# Exploring an antibody interface with a Marinomonas carrier domain-containing protein

Target sequence: MSNYAASIPENKLALRSCLLSLLQGVNDLDEQENLVYYGLGSLQIMNLSIYWRNAGLAVNFIDLVKTPTLAAWWQLIEEKH

Starting antibody Fv: VH: QVQLVQSGAEVKKPGSSVKVSCKASGYTYKRYFMHWVRQAPGQGLEWIGYIIPYDGDTEYNQNFKDKATITADESTNTAYMELSSLRSEDTAFYFCARQVRVIFYWGQGTTVTVSS VL: DIQLTQSPSSLSASVGDRVTMSCKSSQSSLLSQSKQDFLAWYQQKPGKAPKLLIYWASRLHSGVPSRFSGSGSGTDFTLTISSLQPEDIATYYCHQPFGGPTFGGGTKLEIK

The predicted pose of the binder on its target:
């Protein structure tokens, strides 16, 4: 299966699926819970930031690590003027 | 629809500077790249640099680090590119392009002519 | 850092012909985990801004005629027009986003 981390999630469910694919032994996650607590590593976050920037999402590693939750990351992805 | 409108044509003398503007209108994501691209007459496209207006982050093509300065005013949705120490070789069309995801939305281009 | 070399620099063909043009990158932009190439193809007509045709090496942009297709991966990429039309007179550029976006030198397409 292709690595969904290189594609910018089109909706919150897609982001959730992307994150679950990166985590071992996790079948469900609380969108407000710290992803590092679920075992998401800093290298994975760095790779996500690189993949997403190359796909045209204007975020960086610092933006992602400030509040590493599904909810916060979705807000960065969807937020518009 | 995203629409980009660039400032008008400029005629400048060698040694002077010029500031080109690019105003975005319409619905858009809060975070996007605004690129500047040069095209000399009859030549190809040459990337100059970008800014992310939301946080001011910039990146430049090495060939333009001492030539171009890119800025933005998020409150007016306007990006700027200033070219310094103009030479005749800087005569070109200059495009702004907003990148949202994989799609570039291009401005109409601004002609800068440098002649004595 | 990544250089894109397009060939040929100019090309002449007849309406209805199958046309191919090449873009070679100085290094692969593939991230090993994603296996996704971010190479894009643009069409530019004189006096106009470039228009996106193909993204991610092979994905056709919305509204682009199906006679356009992209192929290749790693360092070697091809744009194909399956049946050339008069309105396809343009210069075609490849483009990549890594290390700062870069464009190839272009392939100028003319119709006999």
């Amino acid at each position: 299966m292709s690595n969904y981390a290189a594609s910018i999630p089109e909706n919150k469910l897609a982001l959730r699926s992307c994150l679950l694919s990166l985590l071992q032994g996790v079948n469900d996650l609380d969108e407000q819970e710290n992803l590092v607590y679920y075992g998401l590593g800093s290298l994975q976050i760095m790779n996500l930031s690189i993949y997403w920037r190359n796909a045209g999402l204007a975020v960086n590693f610092i933006d992602l690590v400030k509040t590493p939750t599904l909810a916060a990351w979705w807000q960065l992805i969807e937020e518009k003027h | 629809q995203v629409q980009l409108v660039q400032s008008g044509a400029e005629v400048k003398k060698p040694g002077s500077s010029v500031k080109v503007s690019c105003k975005a209108s319409g619905y858009t994501y809060k975070r996007y790249f605004m690129h500047w691209v040069r095209q000399a007459p009859g030549q190809g496209l040459e990337w100059i640099g970008y800014i992310i207006p939301y946080d001011g982050d910039t990146e430049y093509n090495q060939n333009f680090k001492d030539k171009a300065t890119i800025t933005a005013d998020e409150s007016t949705n306007t990006a700027y590119m200033e070219l310094s120490s103009l030479r005749s070789e800087d005569t070109a069309f200059y495009f702004c392009a907003r990148q949202v995801r994989v799609i570039f939305y291009w401005g109409q281009g601004t002609t800068v002519t440098v002649s004595s | 850092d990544i250089q894109l070399t397009q060939s040929p620099s100019s090309l002449s063909a007849s309406v209805g012909d199958r046309v191919t043009m090449s873009c070679k990158s100085s290094q692969s932009s593939l991230l090993s985990q994603s296996k996704q190439d971010f190479l894009a193809w643009y069409q530019q007509k004189p006096g106009k801004a470039p228009k996106l045709l193909i993204y991610w090496a092979s994905r056709l942009h919305s509204g682009v005629p199906s006679r356009f297709s992209g192929s290749g991966s790693g360092t070697d990429f091809t744009l194909t027009i399956s049946s050339l039309q008069p309105e396809d007179i343009a210069t075609y550029y490849c483009h990549q986003p890594f290390g700062g976006p870069t464009f190839g030198g272009g392939t100028k397409l003319e119709i006999k």

The target was a carrier domain-containing protein from an unclassified Marinomonas, possibly just one domain of it. The starting antibody covered target residues R53 to A58, where a helix runs into a loop, along with I8, Y51, D63 and the C-terminal stretch from I77 to H81. The heavy chain made most of the contacts.

Residues are numbered sequentially along each chain, and each mutant was built from and compared with the incumbent, the best design so far. All structures and binding effects here were predicted by computer, not measured in a laboratory.

## 1. Heavy-chain R101→L

Heavy-chain R101→L was predicted to bind worse. This CDR-H3 arginine had rested against target I8 and hydrogen-bonded to the backbones of G56 and I77. The mutant could not be placed reliably, but leucine's inability to form side-chain hydrogen bonds may have mattered.

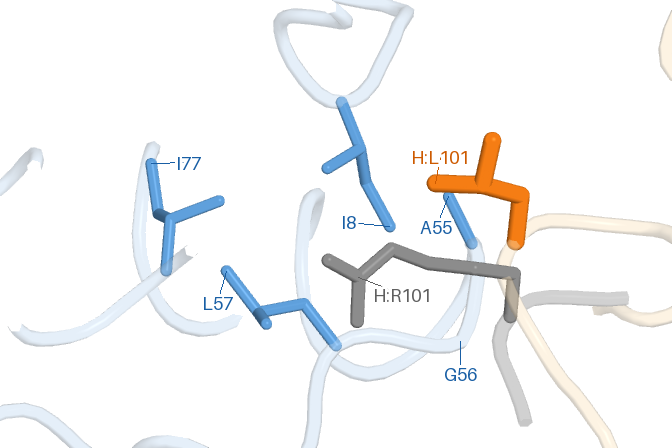
Heavy-chain R101→L, with the old side chain gray, the new one orange and target residues, including I8, G56 and I77, blue. The close-ups each come from a single predicted structure, whose polar contacts are dashed; only those that persist from model to model count as bonds in the text.

## 2. Heavy-chain R31→N + Y50→L

Heavy-chain R31→N + Y50→L gave a large predicted loss, with no dependable pose. R31 in CDR-H1 had formed a salt bridge with target D63, and Y50 in CDR-H2 a hydrogen bond with target R53. A charge and a hydroxyl disappeared together, so neither could be blamed alone.

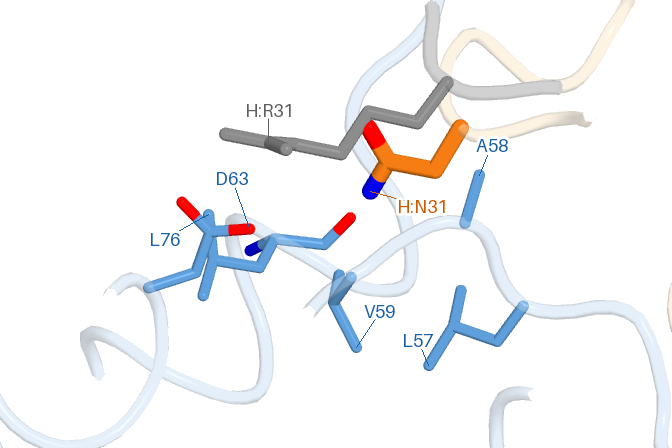
Heavy-chain R31→N, laid onto the earlier pose near target A58 and D63.

## 3. Heavy-chain R31→Y

Heavy-chain R31→Y was predicted to be strongly deleterious. Arginine had touched target A58 and paired with D63, whose charge a neutral tyrosine cannot complement. That was a plausible cause, although the mutant's placement was uncertain.

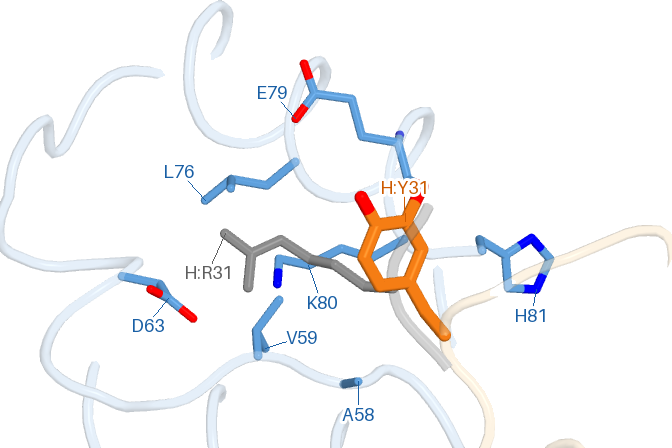
Heavy-chain R31→Y near target A58, D63 and E79.

## 4. Heavy-chain Y27→R + Q99→R

Heavy-chain Y27→R + Q99→R was predicted to bind better and became the incumbent. In CDR-H3, Q99 had only grazed target G56, whereas the longer arginine lay against it and hydrogen-bonded to the N54 backbone. In CDR-H1, R27 kept tyrosine's contact with target K80 but not its hydrogen bond. Heavy-chain R31 also gained bonds to the backbone of target A58.

Arginine suits the exposed carbonyls at a helix end, but this pair did not reveal each substitution's share.

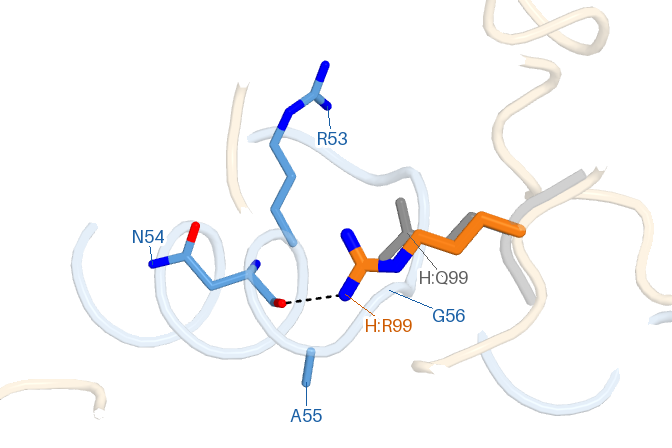
Heavy-chain Q99→R beside target N54, A55 and G56.

## 5. Heavy-chain Y50→K

Heavy-chain Y50→K was predicted to be harmful. Tyrosine's hydrogen bond to target R53 vanished, and lysine found no lasting contact. A positive charge was probably a poor neighbor for that arginine.

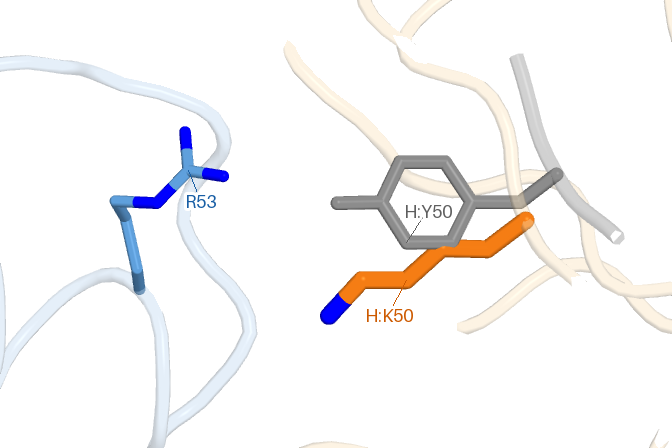
Heavy-chain Y50→K beside target R53.

## 6. Heavy-chain Y29→L + Y50→S

A large predicted loss followed heavy-chain Y29→L + Y50→S. Y29 in CDR-H1 had leaned on target E78 and K80, while Y50 had bonded to target R53. Smaller side chains may have fallen short of these partners, but no trustworthy pose was available to check.

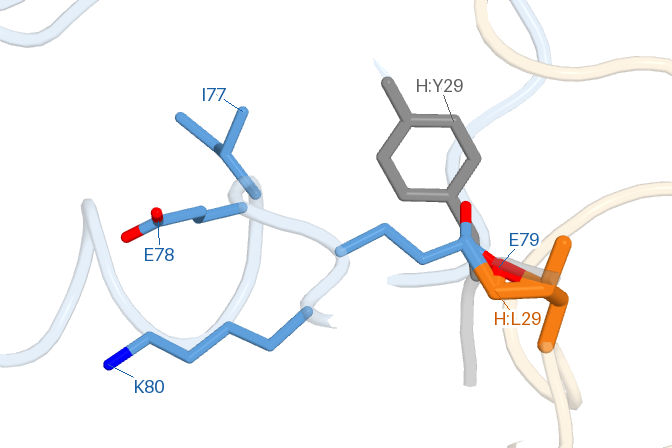
Heavy-chain Y29→L near target E78 and K80.

## 7. Heavy-chain Y29→N + light-chain L31→R

Heavy-chain Y29→N + light-chain L31→R was predicted to be roughly neutral, and the incumbent stayed. Asparagine gave up tyrosine's contact with target E78 but bonded to the K80 backbone. In CDR-L1, arginine touched target A6 where leucine had touched N54.

The pose shifted: heavy-chain Y54 gained hydrogen bonds to target N60 and D63, while heavy-chain T28 and K30 lost backbone bonds to the target's tail. These changes may have cancelled out.

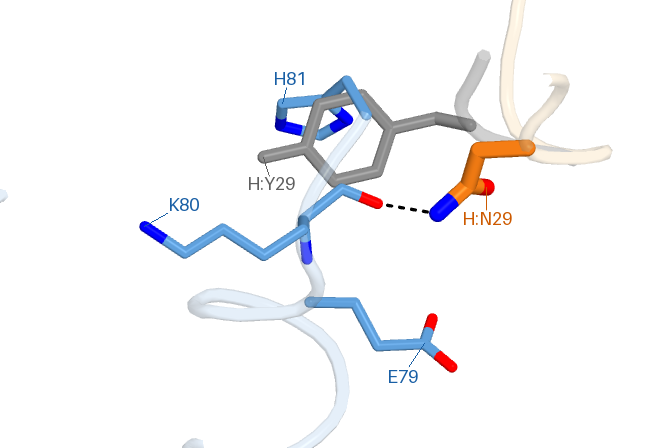
Heavy-chain Y29→N near target K80 and H81, with the old binder laid onto the new pose.

## 8. Heavy-chain Y29→E + F33→T

Heavy-chain Y29→E + F33→T was predicted to bind far worse, and its pose was unresolved. Glutamate put a negative charge where tyrosine had met target E78. Threonine removed a CDR-H1 ring that had covered target R53, G56 and A58. Either change could have been responsible.

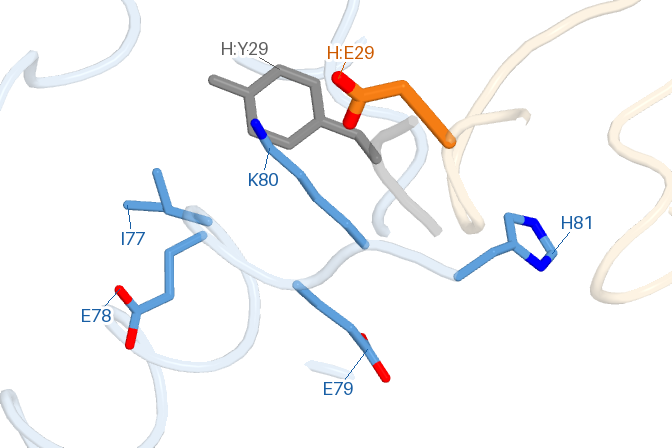
Heavy-chain Y29→E near target E78, E79 and K80.

## 9. Heavy-chain R101→N + light-chain Q36→E

Heavy-chain R101→N + light-chain Q36→E produced a predicted gain, and both were carried forward. Asparagine surrendered arginine's bond to target I77, settled against S7 and I8, and hydrogen-bonded to the backbones of I8 and A55. A compact amide seemed to fit well here.

Position 36 in CDR-L1 had no stable target contact before or after, though an indirect contribution remained possible.

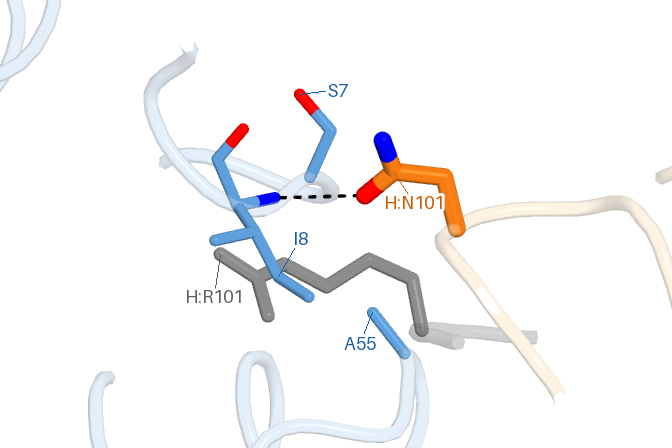
Heavy-chain R101→N near target S7, I8 and A55, with the old binder laid onto the new pose.

## 10. Heavy-chain K30→T + N101→Y

Heavy-chain K30→T + N101→Y was predicted to be very harmful and yielded no reliable complex. K30 in CDR-H1 had touched target E79 and H81, sharing a backbone bond with E79. Branched threonine might have disturbed that loop, or tyrosine might have crowded asparagine's place beside target S7 and I8.

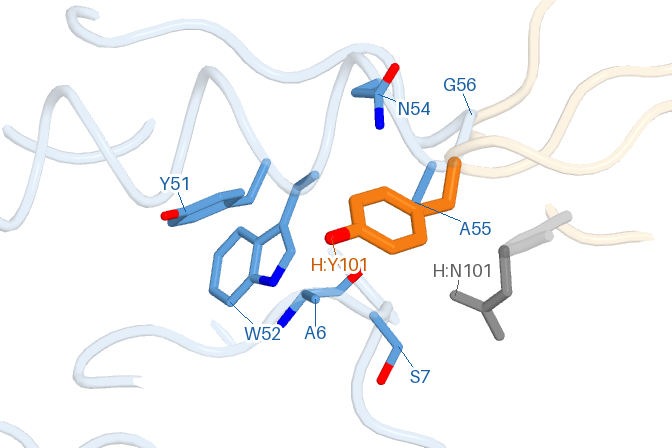
Heavy-chain N101→Y, laid onto the earlier pose near target S7 and A55.

## 11. Heavy-chain R27→Y

The reversion heavy-chain R27→Y brought a large predicted loss. Arginine had merely brushed target K80, tyrosine made no persistent contact, and neighboring binder residues even gained some. The contacts did not explain this result.

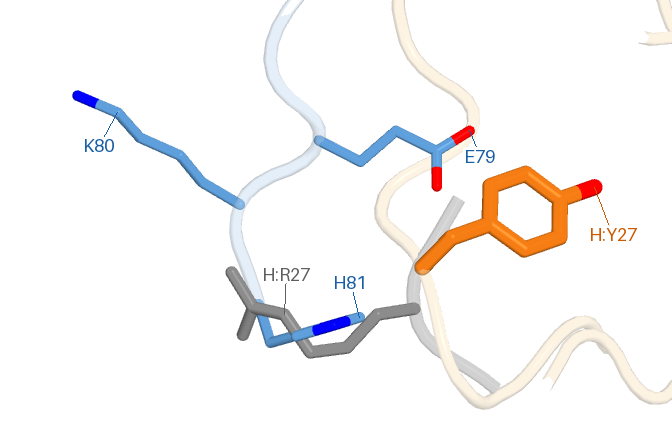
Heavy-chain R27→Y near target E79, K80 and H81.

## 12. Heavy-chain R27→Y + light-chain S34→A

Heavy-chain R27→Y + light-chain S34→A was predicted to bind much worse, with no settled pose. S34 in CDR-L1 had hydrogen-bonded to target Y51, and alanine lacks its hydroxyl. However, the reversion alone had already caused a large predicted loss, so alanine's effect was unclear.

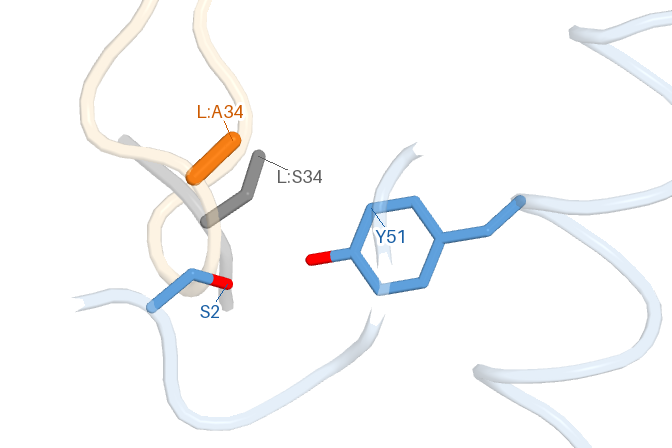
Light-chain S34→A, laid onto the earlier pose near target S2 and Y51.

## 13. Heavy-chain F33→Q

Heavy-chain F33→Q was predicted to be beneficial and became the incumbent. Phenylalanine had spread across target R53, G56 and A58, whereas glutamine touched only G56 and formed a backbone-to-backbone hydrogen bond with it.

The pose moved, and heavy-chain R27 gained a bond to the backbone of target E78 as heavy-chain T28 lost its bond to target H81. Replacing the rigid ring may have let CDR-H1 settle closer to the target's loop.

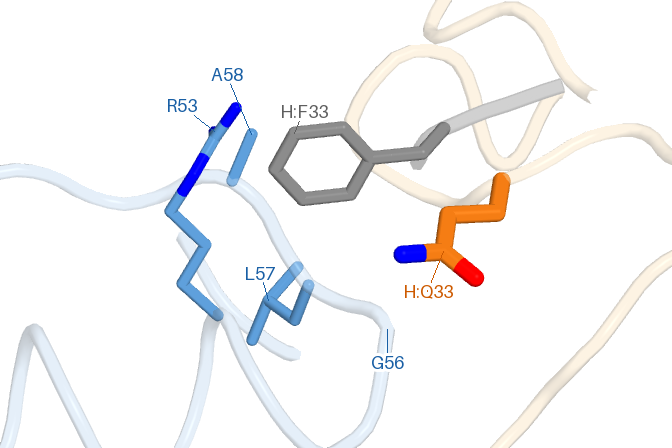
Heavy-chain F33→Q beside target R53, G56 and A58.

## 14. Heavy-chain I103→K

Heavy-chain I103→K was predicted to be deleterious. Neither residue consistently touched the target, so the contacts offered no explanation. Exchanging a hydrophobic side chain for a charged one may have unsettled CDR-H3.

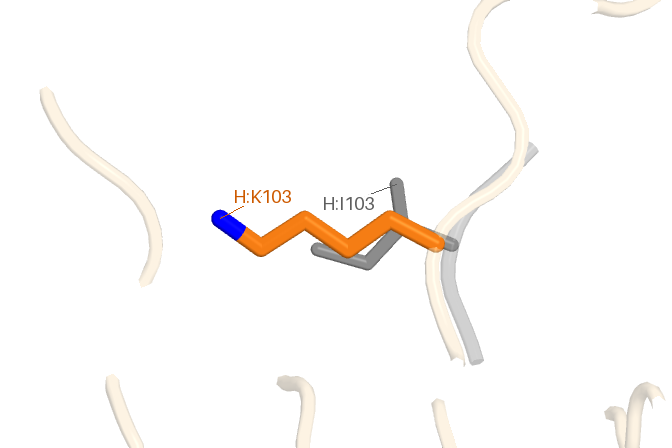
Heavy-chain I103→K, with no target residue close enough to draw.

## 15. Light-chain S34→M

Light-chain S34→M gave a large predicted loss. Serine had shared a backbone hydrogen bond with target A5, while methionine lay against A6 and S7 instead. Light-chain L31 lost contact with target Y4 and A6, and light-chain S32 lost its backbone bond to Y4. The extra bulk probably disrupted CDR-L1's pairing with the target's N-terminal segment.

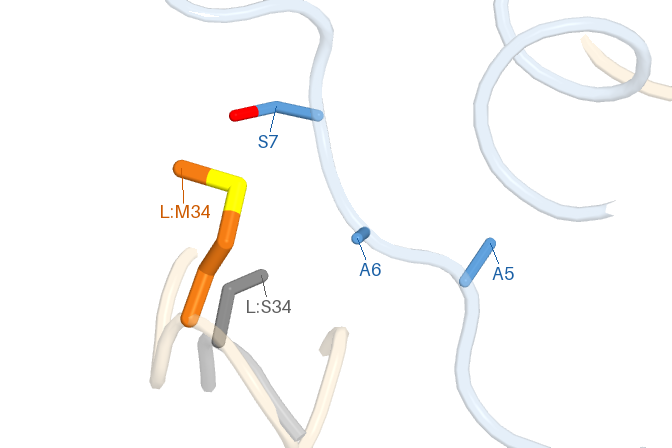
Light-chain S34→M beside target A5, A6 and S7.

## 16. Heavy-chain R27→Y

On this incumbent, heavy-chain R27→Y was predicted to be essentially harmless, but it was not kept. Arginine's contact with target E78, including the backbone bond, gave way to tyrosine resting on K80. The contrast with mutant 11 suggested that this position's preference depended on the surrounding pose.

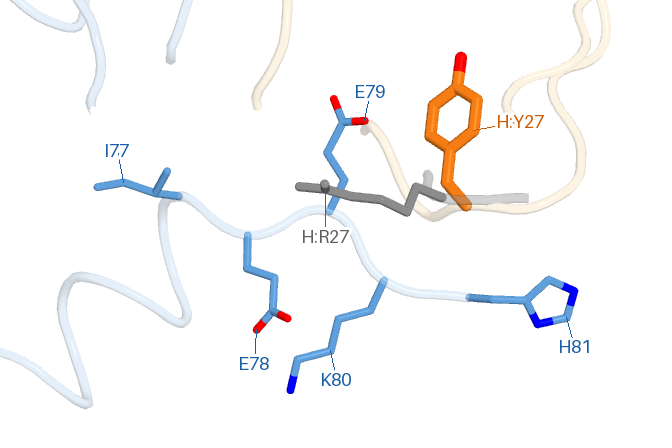
Heavy-chain R27→Y near target E78 and K80.

## 17. Heavy-chain N101→Y + light-chain L30→M

Heavy-chain N101→Y + light-chain L30→M was predicted to bind far worse and could not be positioned with confidence. N101 had bonded to the backbones of target I8 and A55, while L30 in CDR-L1 had only skimmed target M1 and Y4. Together with mutant 10, this cast suspicion on tyrosine, although it was never tested alone.

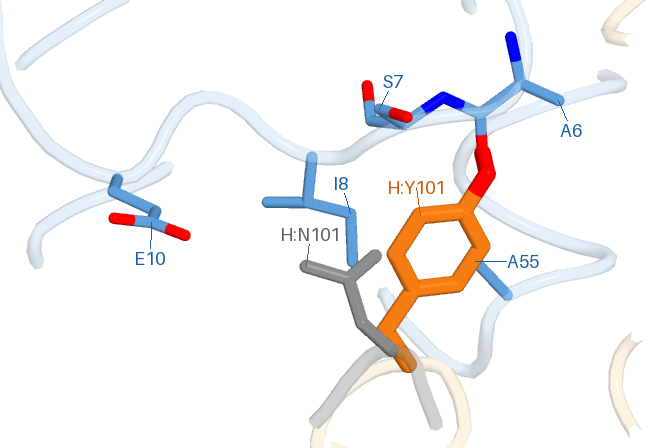
Heavy-chain N101→Y near target S7, I8 and A55.

## 18. Heavy-chain R31→Y

Heavy-chain R31→Y resulted in a predicted loss. Tyrosine preserved the backbone pairing with target A58 and nestled against L57, V59 and L76, but forfeited the D63 salt bridge and the E79 contacts. Hydrophobic packing and new polar contacts elsewhere apparently did not make up for arginine.

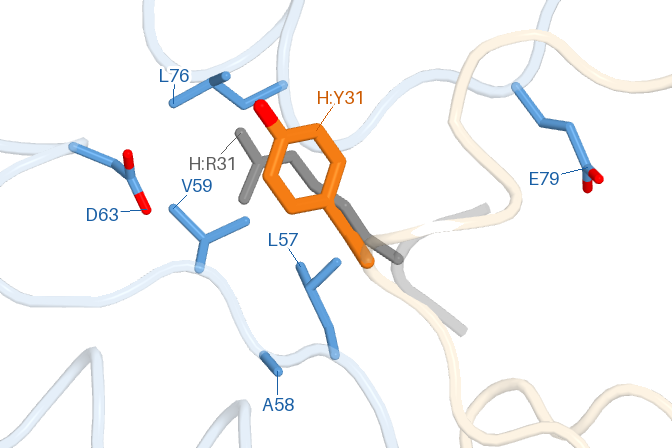
Heavy-chain R31→Y among target L57, V59, D63 and L76.

## The final design and what this target wants

The best design was mutant 13, carrying heavy-chain Y27→R + F33→Q + Q99→R + R101→N and light-chain Q36→E. It was predicted to bind far better than the start, with a confidently modelled interface.

Final sequence: VH: QVQLVQSGAEVKKPGSSVKVSCKASGRTYKRYQMHWVRQAPGQGLEWIGYIIPYDGDTEYNQNFKDKATITADESTNTAYMELSSLRSEDTAFYFCARRVNVIFYWGQGTTVTVSS VL: DIQLTQSPSSLSASVGDRVTMSCKSSQSSLLSQSKEDFLAWYQQKPGKAPKLLIYWASRLHSGVPSRFSGSGSGTDFTLTISSLQPEDIATYYCHQPFGGPTFGGGTKLEIK

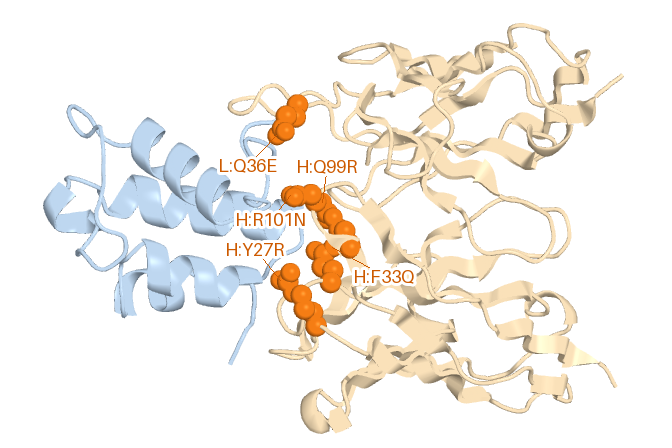
The final complex, with the target pale blue, the binder pale orange and side chains that differ from the start as orange spheres.

The predictions favored a binder that hydrogen-bonds to the target's exposed backbone. Around target N54 to G56, that meant glutamine at heavy-chain 33, a long arginine at 99 and a compact asparagine at 101, although the last two each arrived with another substitution. Charge pairs flanked this center: heavy-chain R31 with target D63, and the untested heavy-chain D57 with target R53. At the target's tail, heavy-chain 27 accepted arginine or tyrosine in the final design.

On the light chain, residues 31 to 34 followed the target's N-terminal segment, with a small serine favored at 34, while aromatic F38 and F98 met target Y4.

The predictions argued against tyrosine at heavy-chain 31, lysine at heavy-chain 50 or 103, and methionine's bulk at light-chain 34. At heavy-chain 101, they favored a polar side chain over leucine and, less certainly, asparagine over a large aromatic ring.